# Side-chain changes in a minibinder against a bacterial DinB-like protein

The binder covered a largely hydrophobic helical patch on a bacterial DinB-like domain-containing protein, along with neighboring loops and strands rich in basic residues. Every structure was modeled, and every statement about binding is a computed prediction rather than a measurement.

Target sequence: MLELKLRRHRKNREGVQDQLRTLIRRVHELVAGLDRSTFNRRPGEGEWSVAECLDHLNATARLYLPELTEAIESARREGLTGSRRDGRTLVGRLIAWSMEPPARFRMTTFAETEPDRDLEPEEVVDAFESLHEELIVRINESADLDRKRVKLRSVLDRRLKLSLDDWYAFLAAHARRHVWQAAKALERLEGQ

Starting binder, 64 residues: MKETKTVTFKDKEGNEFELKFTRIEEDGDLDLQAELSSSEEFDPDDLEPESAEKLPDAIKKMLH

The predicted pose of the binder on its target:
């Protein structure tokens, strides 16, 4: 009991902001020195390139950031402040866990986040950093909100509502999955 | 409409848990709830390998 609780507490200690900062550094390292051809080359039929993995993440962030911003602003107007507690739910934790690498199941990419096929490396990386730094800003701005009570709908399935903290965890897990996928794609290309 | 599914897991220490998923879909809203049979908090990273392989499919089915 205590050991399981301590393990869970320790794992949750790494904030989403630190996870995102690590991913930004990882993306810069991953793309450093890649030419456009390698950046856009798929490692096999039906498998995404480094470019496609990162562009998908950028597209996803572009969809979520306006929704997160509005949810935060609405919560402030409603006075939903005063909590510093973890606002994640069991359902949200399970969803985020299922997204973590290694890929535990295949996911269908929605048309709104389908990546482009021929992309400029510097533009994609700059966008990734800018968008995920903005996400860090939103997370920091919401630190004093009751983030379990602040809810917003999935941009991909408007029926589904999760807490603000659930979405932060989901976006970090989703980003880790596709950065991991990009790294595997490059690894396979380099072994060809 | 309300659907409930129960999935049984084992952790790496051999403890068994039941995870009860409840899916409620009404008037265009989807409410997903999960309950654990134990008072202890559940960590999916502590699951035995067979359980860890099955949990993602259970989650995916709840979303559909």
């Amino acid at each position: 009991m205590l050991e399981l609780k301590l393990r869970r507490h320790r794992k949750n200690r790494e904030g989403v902001q630190d996870q995102l900062r690590t991913l930004i550094r990882r993306v810069h390292e991953l793309v450093a020195g890649l030419d456009r051809s390698t950046f856009n080359r798929r490692p096999g039929e039906g498998e995404w390139s480094v470019a496609e993995c990162l562009d998908h993440l950028n597209a996803t962030a572009r969809l979520y950031l306006p929704e997160l911003t509005e949810a935060i602003e609405s919560a402030r107007r409603e006075g939903l402040t005063g909590s510093r507690r973890d606002g994640r739910t069991l359902v949200g934790r399970l969803i985020a866990w299922s997204m973590e690498p290694p890929a535990r199941f295949r996911m269908t990419t929605f048309a709104e986040t389908e990546p482009d096929r021929d992309l400029e490396p510097e533009e994609v990386v700059d966008a990734f950093e800018s968008l995920h730094e903005e996400l860090i800003v939103r997370i920091n701005e919401s630190a004093d909100l009751d983030r379990k009570r602040v809810k917003l709908r999935s941009v991909l399935d408007r029926r589904l509502k999760l807490s603000l903290d659930d979405w932060y965890a989901f976006l970090a897990a989703h980003a880790r999955r596709h950065v991991w996928q990009a790294a595997k794609a490059l690894e396979r290309l380099e072994g060809q | 409409m309300k659907e409930t599914k129960t999935v049984t897991f084992k952790d790496k220490e051999g403890n068994e848990f039941e995870l009860k998923f409840t899916r409620i879909e009404e008037d265009g809203d989807l409410d997903l709830q999960a309950e654990l049979s134990s008072s202890e908090e559940f960590d999916p990273d502590d699951l035995e390998p067979e359980s860890a392989e099955k949990l993602p499919d259970a989650i995916k089915k709840m979303l559909h």

In the starting model, the binder's strands lay against target Leu90, Val91, Leu94 and Leu160, while its helix met Leu94, Trp97, Arg104 and Phe105. Acidic binder residues paired with target Arg8, Lys11, Arg153 and Arg159. Each mutant was built on, and compared with, the best design so far, called the working design.

## P56A

P56A was predicted to enhance affinity. In the binder's helix, Pro56 had packed against target Trp97, Arg104 and Phe105. Alanine gave up Phe105, but binder Ala52, Ile59 and Leu63 gained contacts with target Trp97, Ser98 and Ile95, respectively. The smaller, helix-friendly residue may have let the whole helix settle more closely. This mutant became the working design.

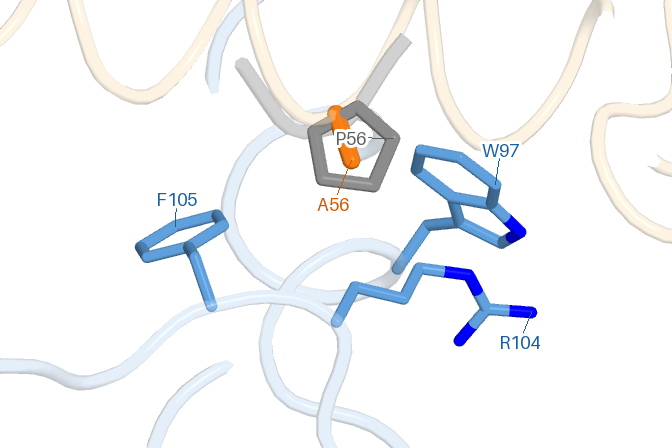
P56A is shown with the old side chain in gray, the new one in orange, and target Trp97, Arg104 and Phe105 in blue. In every panel, a dashed line is a polar contact in that particular model; a bond that most other predictions lack is treated as absent in the text.

## A34L

A34L diminished predicted affinity and was discarded. On the binder's third strand, Ala34 had touched target Leu90, and leucine also reached Val91 and Leu94. However, binder Phe21, Leu32 and Ile59 lost contacts with target Leu94, Leu160 and Ser98, respectively, suggesting that the bulky side chain displaced its neighbors.

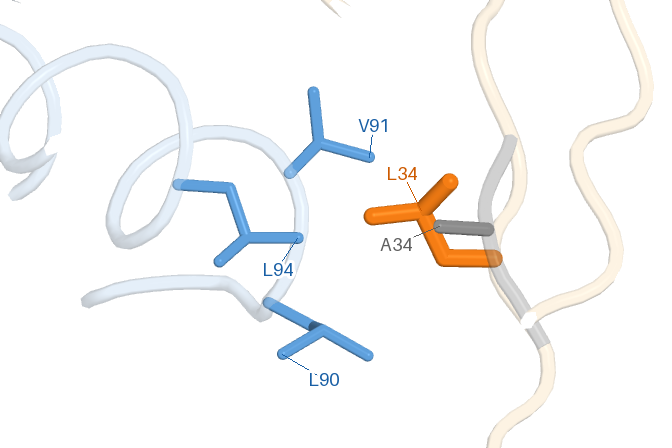
A34L is shown with target Leu90, Val91 and Leu94.

## E25D and D29Y

When E25D and D29Y were introduced together, predicted binding declined. Binder strand residues Glu25 and Asp29 had formed salt bridges with target Arg159 and Arg153, respectively. The shorter Asp25 only grazed Arg159, and uncharged Tyr29 merely rested against Arg153. Lost charge pairing was a likely cause, though the changes could not be judged separately. Neither was kept.

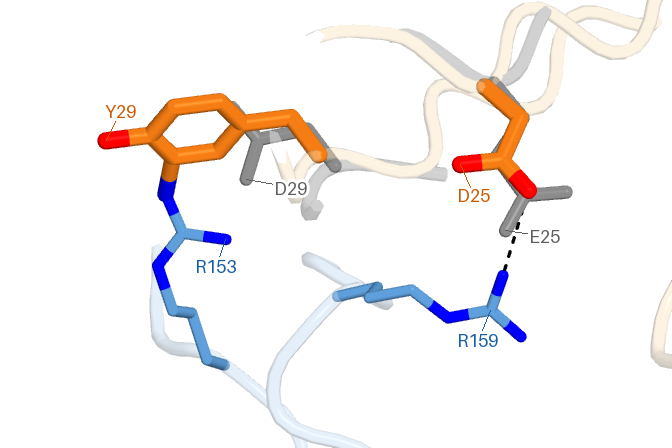
E25D and D29Y are shown with target Arg153 and Arg159.

## D45N

D45N was predicted to be affinity-neutral and was not adopted. In the binder's loop, asparagine preserved the hydrogen bond that Asp45 made to target Trp97, so the negative charge appeared dispensable.

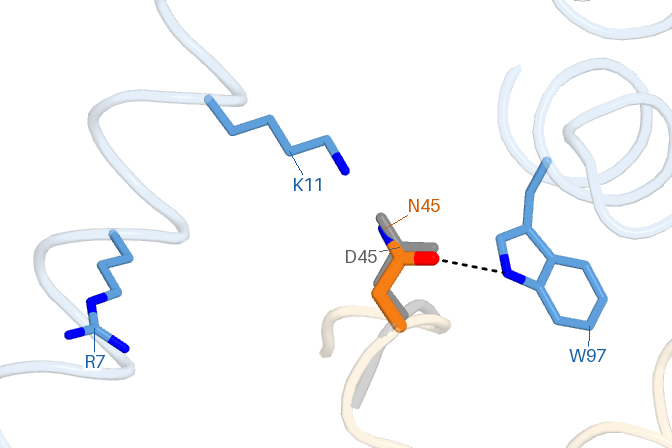
D45N is shown with target Arg7, Lys11 and Trp97.

## L55Q

L55Q sharply diminished predicted affinity and was rejected. Leu55, in the binder's helix, had packed against target Trp97, whereas the mutant could not be placed reliably on the target. A polar amide was probably a poor substitute for a hydrocarbon side chain against the indole ring.

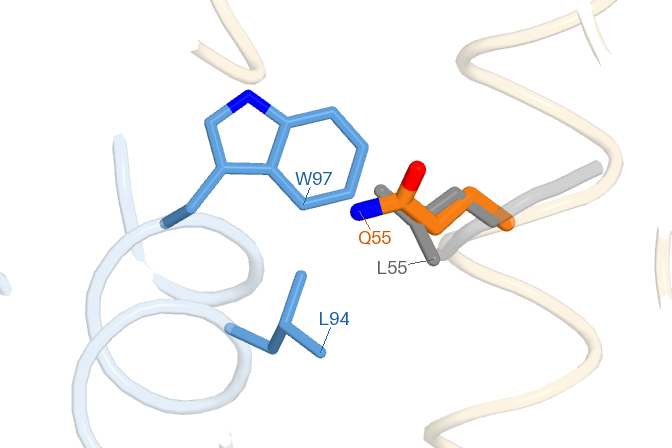
L55Q is shown with target Leu94 and Trp97.

## L19V

With L19V, predicted binding held steady. On the binder's second strand, Leu19 had touched target Leu94, but the shorter valine made no consistent contact. Target Val91 exchanged binder Leu32 for Ala34, and binder Ile59 gained target Ile95, which may have compensated. The working design was unchanged.

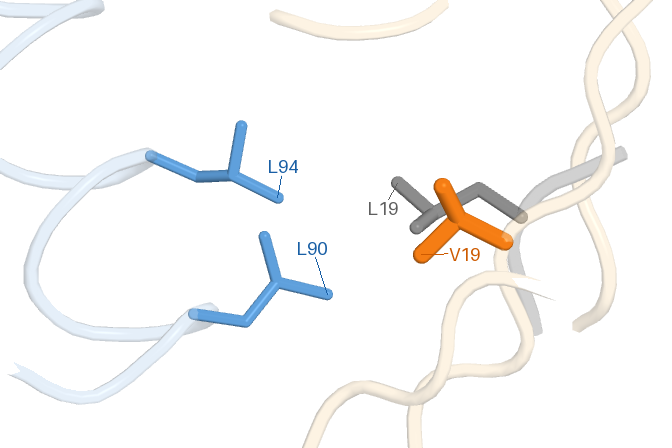
L19V is shown with target Leu90 and Leu94.

## L36A

L36A was neutral for predicted affinity and was set aside. Both side chains, on the binder's third strand, only brushed target Leu90, so truncation probably removed little useful packing. Binder Ala34 gained a contact with target Val91.

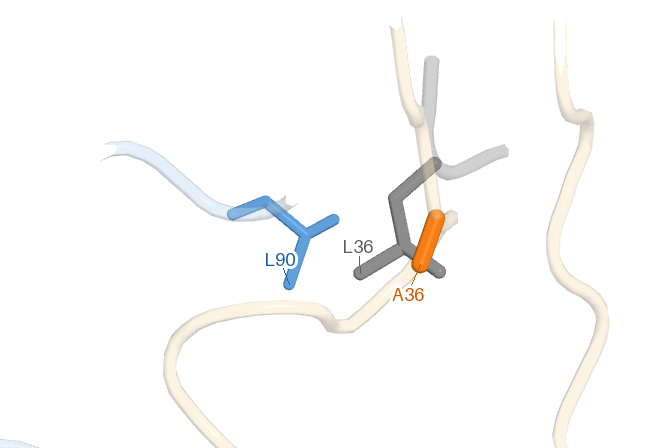
L36A is shown with target Leu90.

## D45F

D45F retained the working design's predicted affinity. Phenylalanine replaced the loop's side-chain hydrogen bond to target Trp97 with packing against Trp97 and Glu100, while binder Pro44 gained a backbone hydrogen bond to Trp97. The exchange appeared roughly even, and Asp45 stayed.

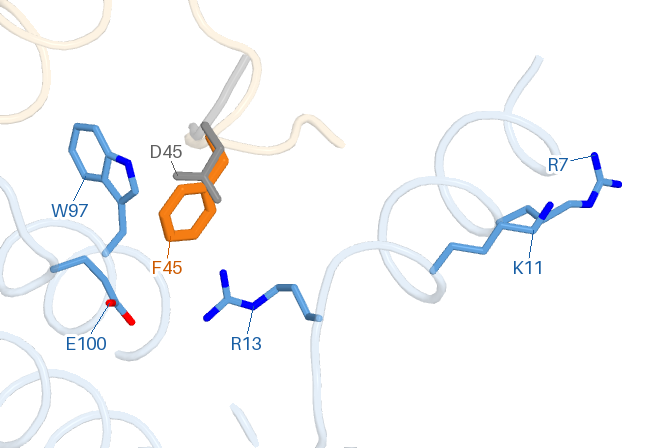
D45F is shown with target Arg7, Lys11, Arg13, Trp97 and Glu100.

## E41D

When E41D was introduced, predicted binding changed little. Binder loop residue Glu41 had packed against target Arg8 and formed a salt bridge with it. The shorter aspartate lost both interactions, while binder Ile59 gained target Ile95. The salt bridge was either minor or offset, and the change was not kept.

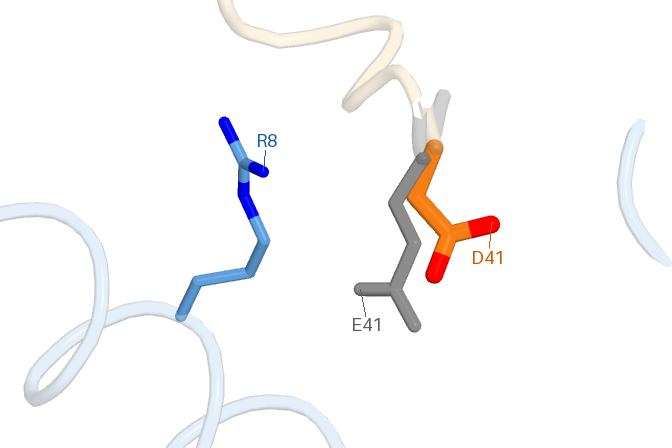
E41D is shown with target Arg8.

## Q33N and H64Q

Q33N and H64Q together were predicted to enhance affinity. On the binder's third strand, Gln33 had skimmed target Val91, and asparagine made no lasting contact. At the C-terminus, His64 had been marginally in touch with target Arg159, whereas Gln64 formed a backbone hydrogen bond to it. Binder Ile59 also gained target Ile95. The new hydrogen bond may have helped, but neither change was tested alone. Both entered the working design.

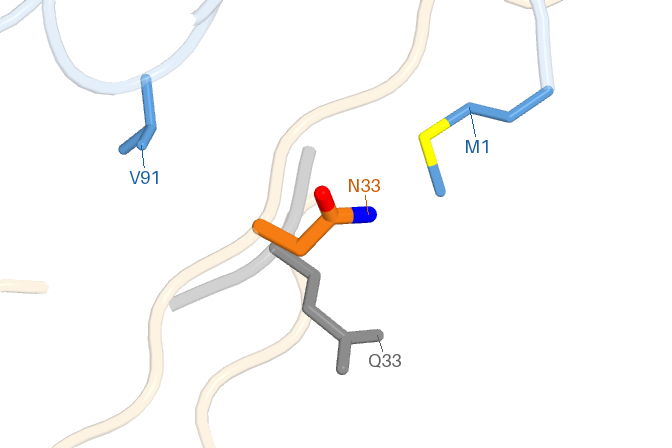
Q33N is shown with target Met1 and Val91.

## R23N

R23N greatly diminished predicted affinity and was discarded. Arg23, on the binder's second strand, had sat close to the like-charged target Arg159, and asparagine made no persistent contact. Removing a repulsion would ordinarily help, so the contacts did not explain this result.

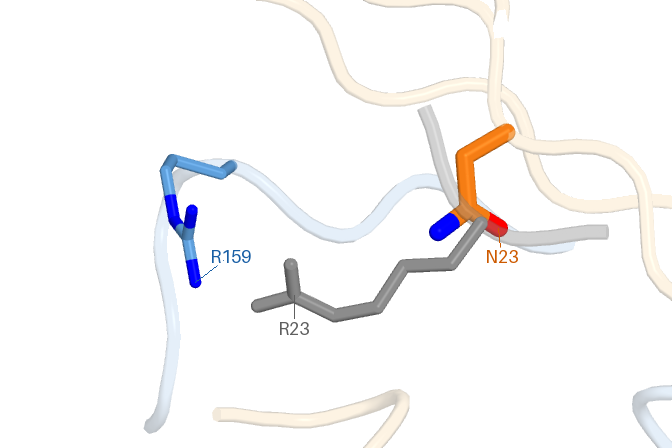
R23N is shown with target Arg159.

## F17Y

With F17Y, predicted binding held steady. Neither ring at this position on the binder's second strand engaged the target consistently, so the added hydroxyl had no evident partner there. Phe17 remained.

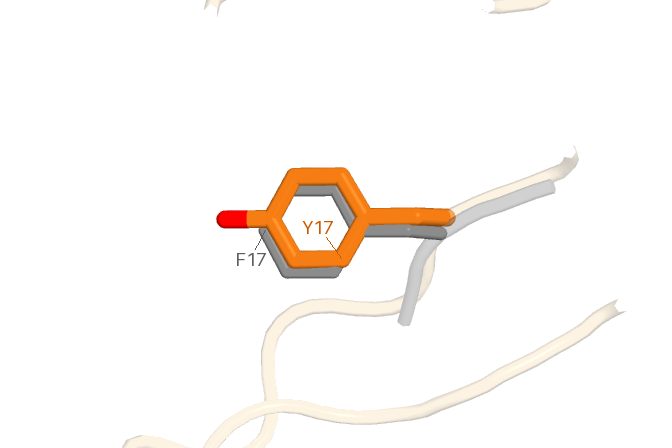
F17Y is shown with no target residue close enough to be drawn.

## L55K

L55K was predicted to reduce affinity severely and was rejected. Lysine replaced the helix leucine that packed on target Trp97, and no dependable bound arrangement emerged. Together with L55Q, this suggested that the position needed a hydrophobic side chain, whether for the interface or for the binder's own fold.

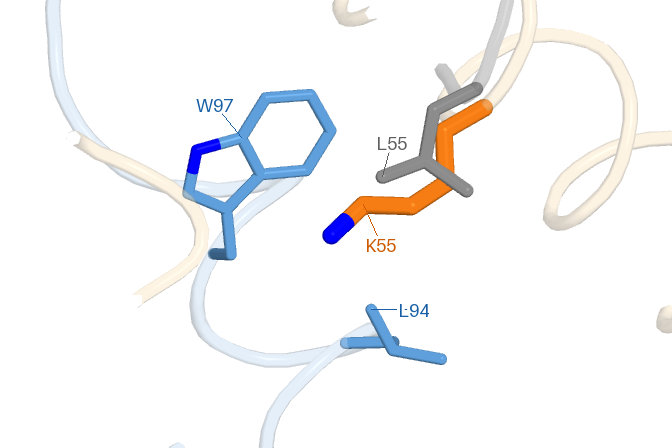
L55K is shown with target Leu94 and Trp97.

## L19V, retested

L19V retained the predicted affinity of the updated working design. Binder Leu19 now lay only at the fringe of target Leu90 and Leu94, so valine's withdrawal probably cost little. Binder Leu55 gained packing against Leu94. The change was again left out.

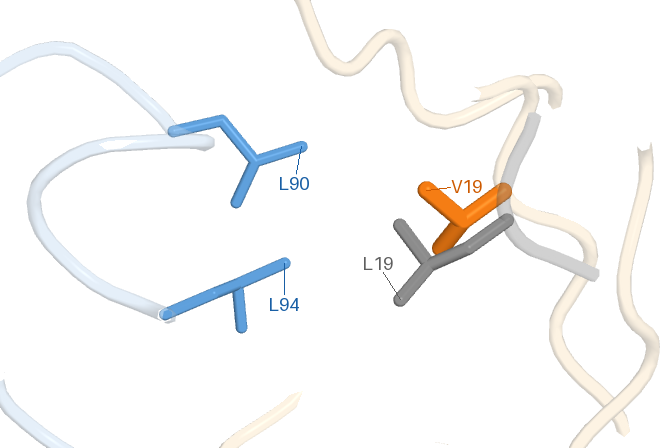
L19V is shown in the updated design with target Leu90 and Leu94.

## A34P

When A34P was introduced, predicted binding stayed about level. Binder Ala34 now touched target Leu90 and Val91, and proline added Leu94. Binder Leu32 lost target Leu160, and Ile59 lost target Ile95. As with leucine, extra reach came at the neighbors' expense, though the more compact proline may have been easier to accommodate. Alanine stayed.

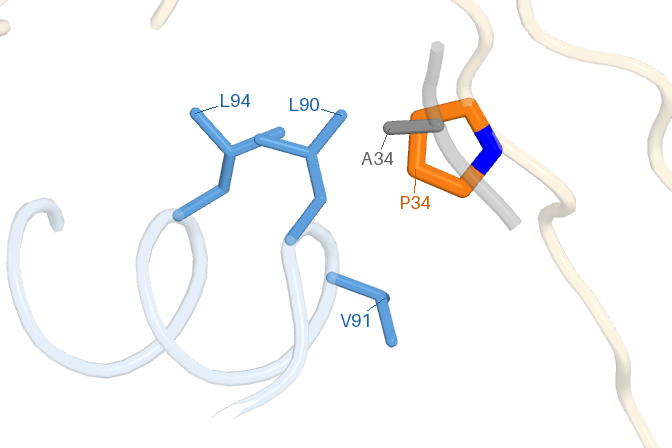
A34P is shown with target Leu90, Val91 and Leu94.

## E48L

E48L was predicted to be affinity-neutral and was not adopted. Neither glutamate nor leucine at this binder loop position held a contact with the target, so the added hydrophobic surface apparently went unused.

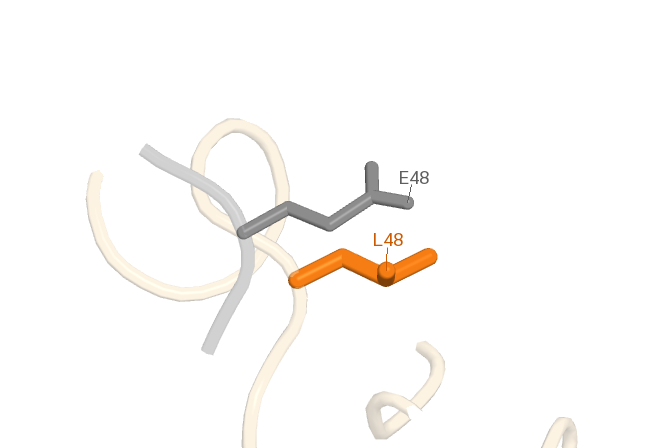
E48L is shown with no target residue close enough to be drawn.

## A58I

A58I improved predicted affinity over the working design. Neither side chain at this binder helix position made regular contact with the target. Elsewhere, binder Phe42 gained a backbone hydrogen bond to target Arg93, and binder Pro44 and Leu55 gained target Leu94, while Ile59 lost target Trp97. Isoleucine may have acted indirectly, by adjusting how the helix and loop sat. The change was kept.

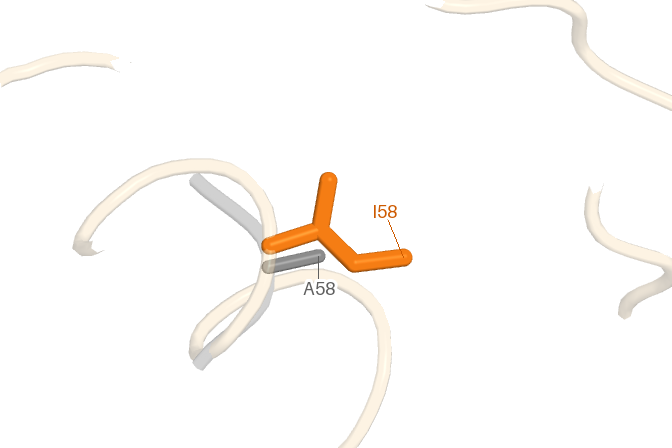
A58I is shown with no target residue close enough to be drawn.

## The final design

The best design overall carried Q33N, P56A, A58I and H64Q. Its predicted binding was far better than that of the starting binder, and its interface was modeled with confidence.

Final sequence: MKETKTVTFKDKEGNEFELKFTRIEEDGDLDLNAELSSSEEFDPDDLEPESAEKLADIIKKMLQ

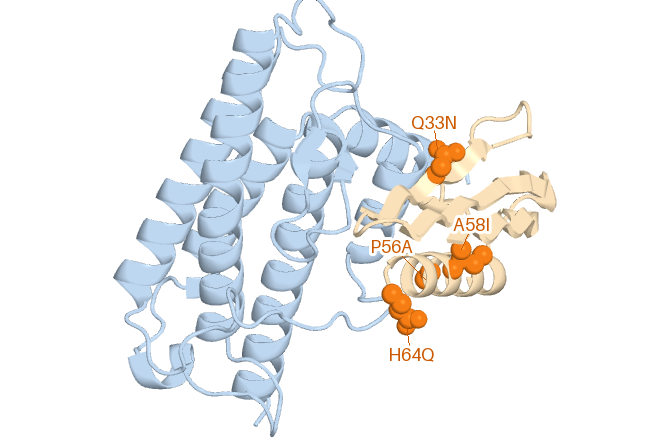
The final complex is shown with the target in pale blue, the binder in pale orange, and side chains that differ from the start as orange spheres.

## What the target wanted from a binder

The predictions favored hydrophobic coverage of target Leu94 and Trp97 and the surrounding Leu90, Val91, Ile95 and Leu160. Binder Phe21, Leu32, Ala34, Pro44, Ala52, Leu55, Ala56 and Ile59 supplied it. Leucine was strongly preferred to glutamine or lysine at position 55, alanine to proline at 56, and a compact residue to leucine at 34. Just off the interface, isoleucine was favored over alanine at 58.

At the basic edge, the predictions favored keeping binder Glu25 and Asp29 paired with target Arg159 and Arg153. Binder Leu30, Leu63 and Gln64 added backbone hydrogen bonds to Arg159, although Gln64 was assessed only together with Asn33. Binder positions 17, 19, 36, 41, 45 and 48 tolerated the changes tried, without predicted gain.

The changes to avoid were polar residues at position 55, leucine's bulk at 34, combined disruption of the salt bridges at 25 and 29, and replacement of Arg23 with asparagine, despite that arginine's apparently unfavorable charge.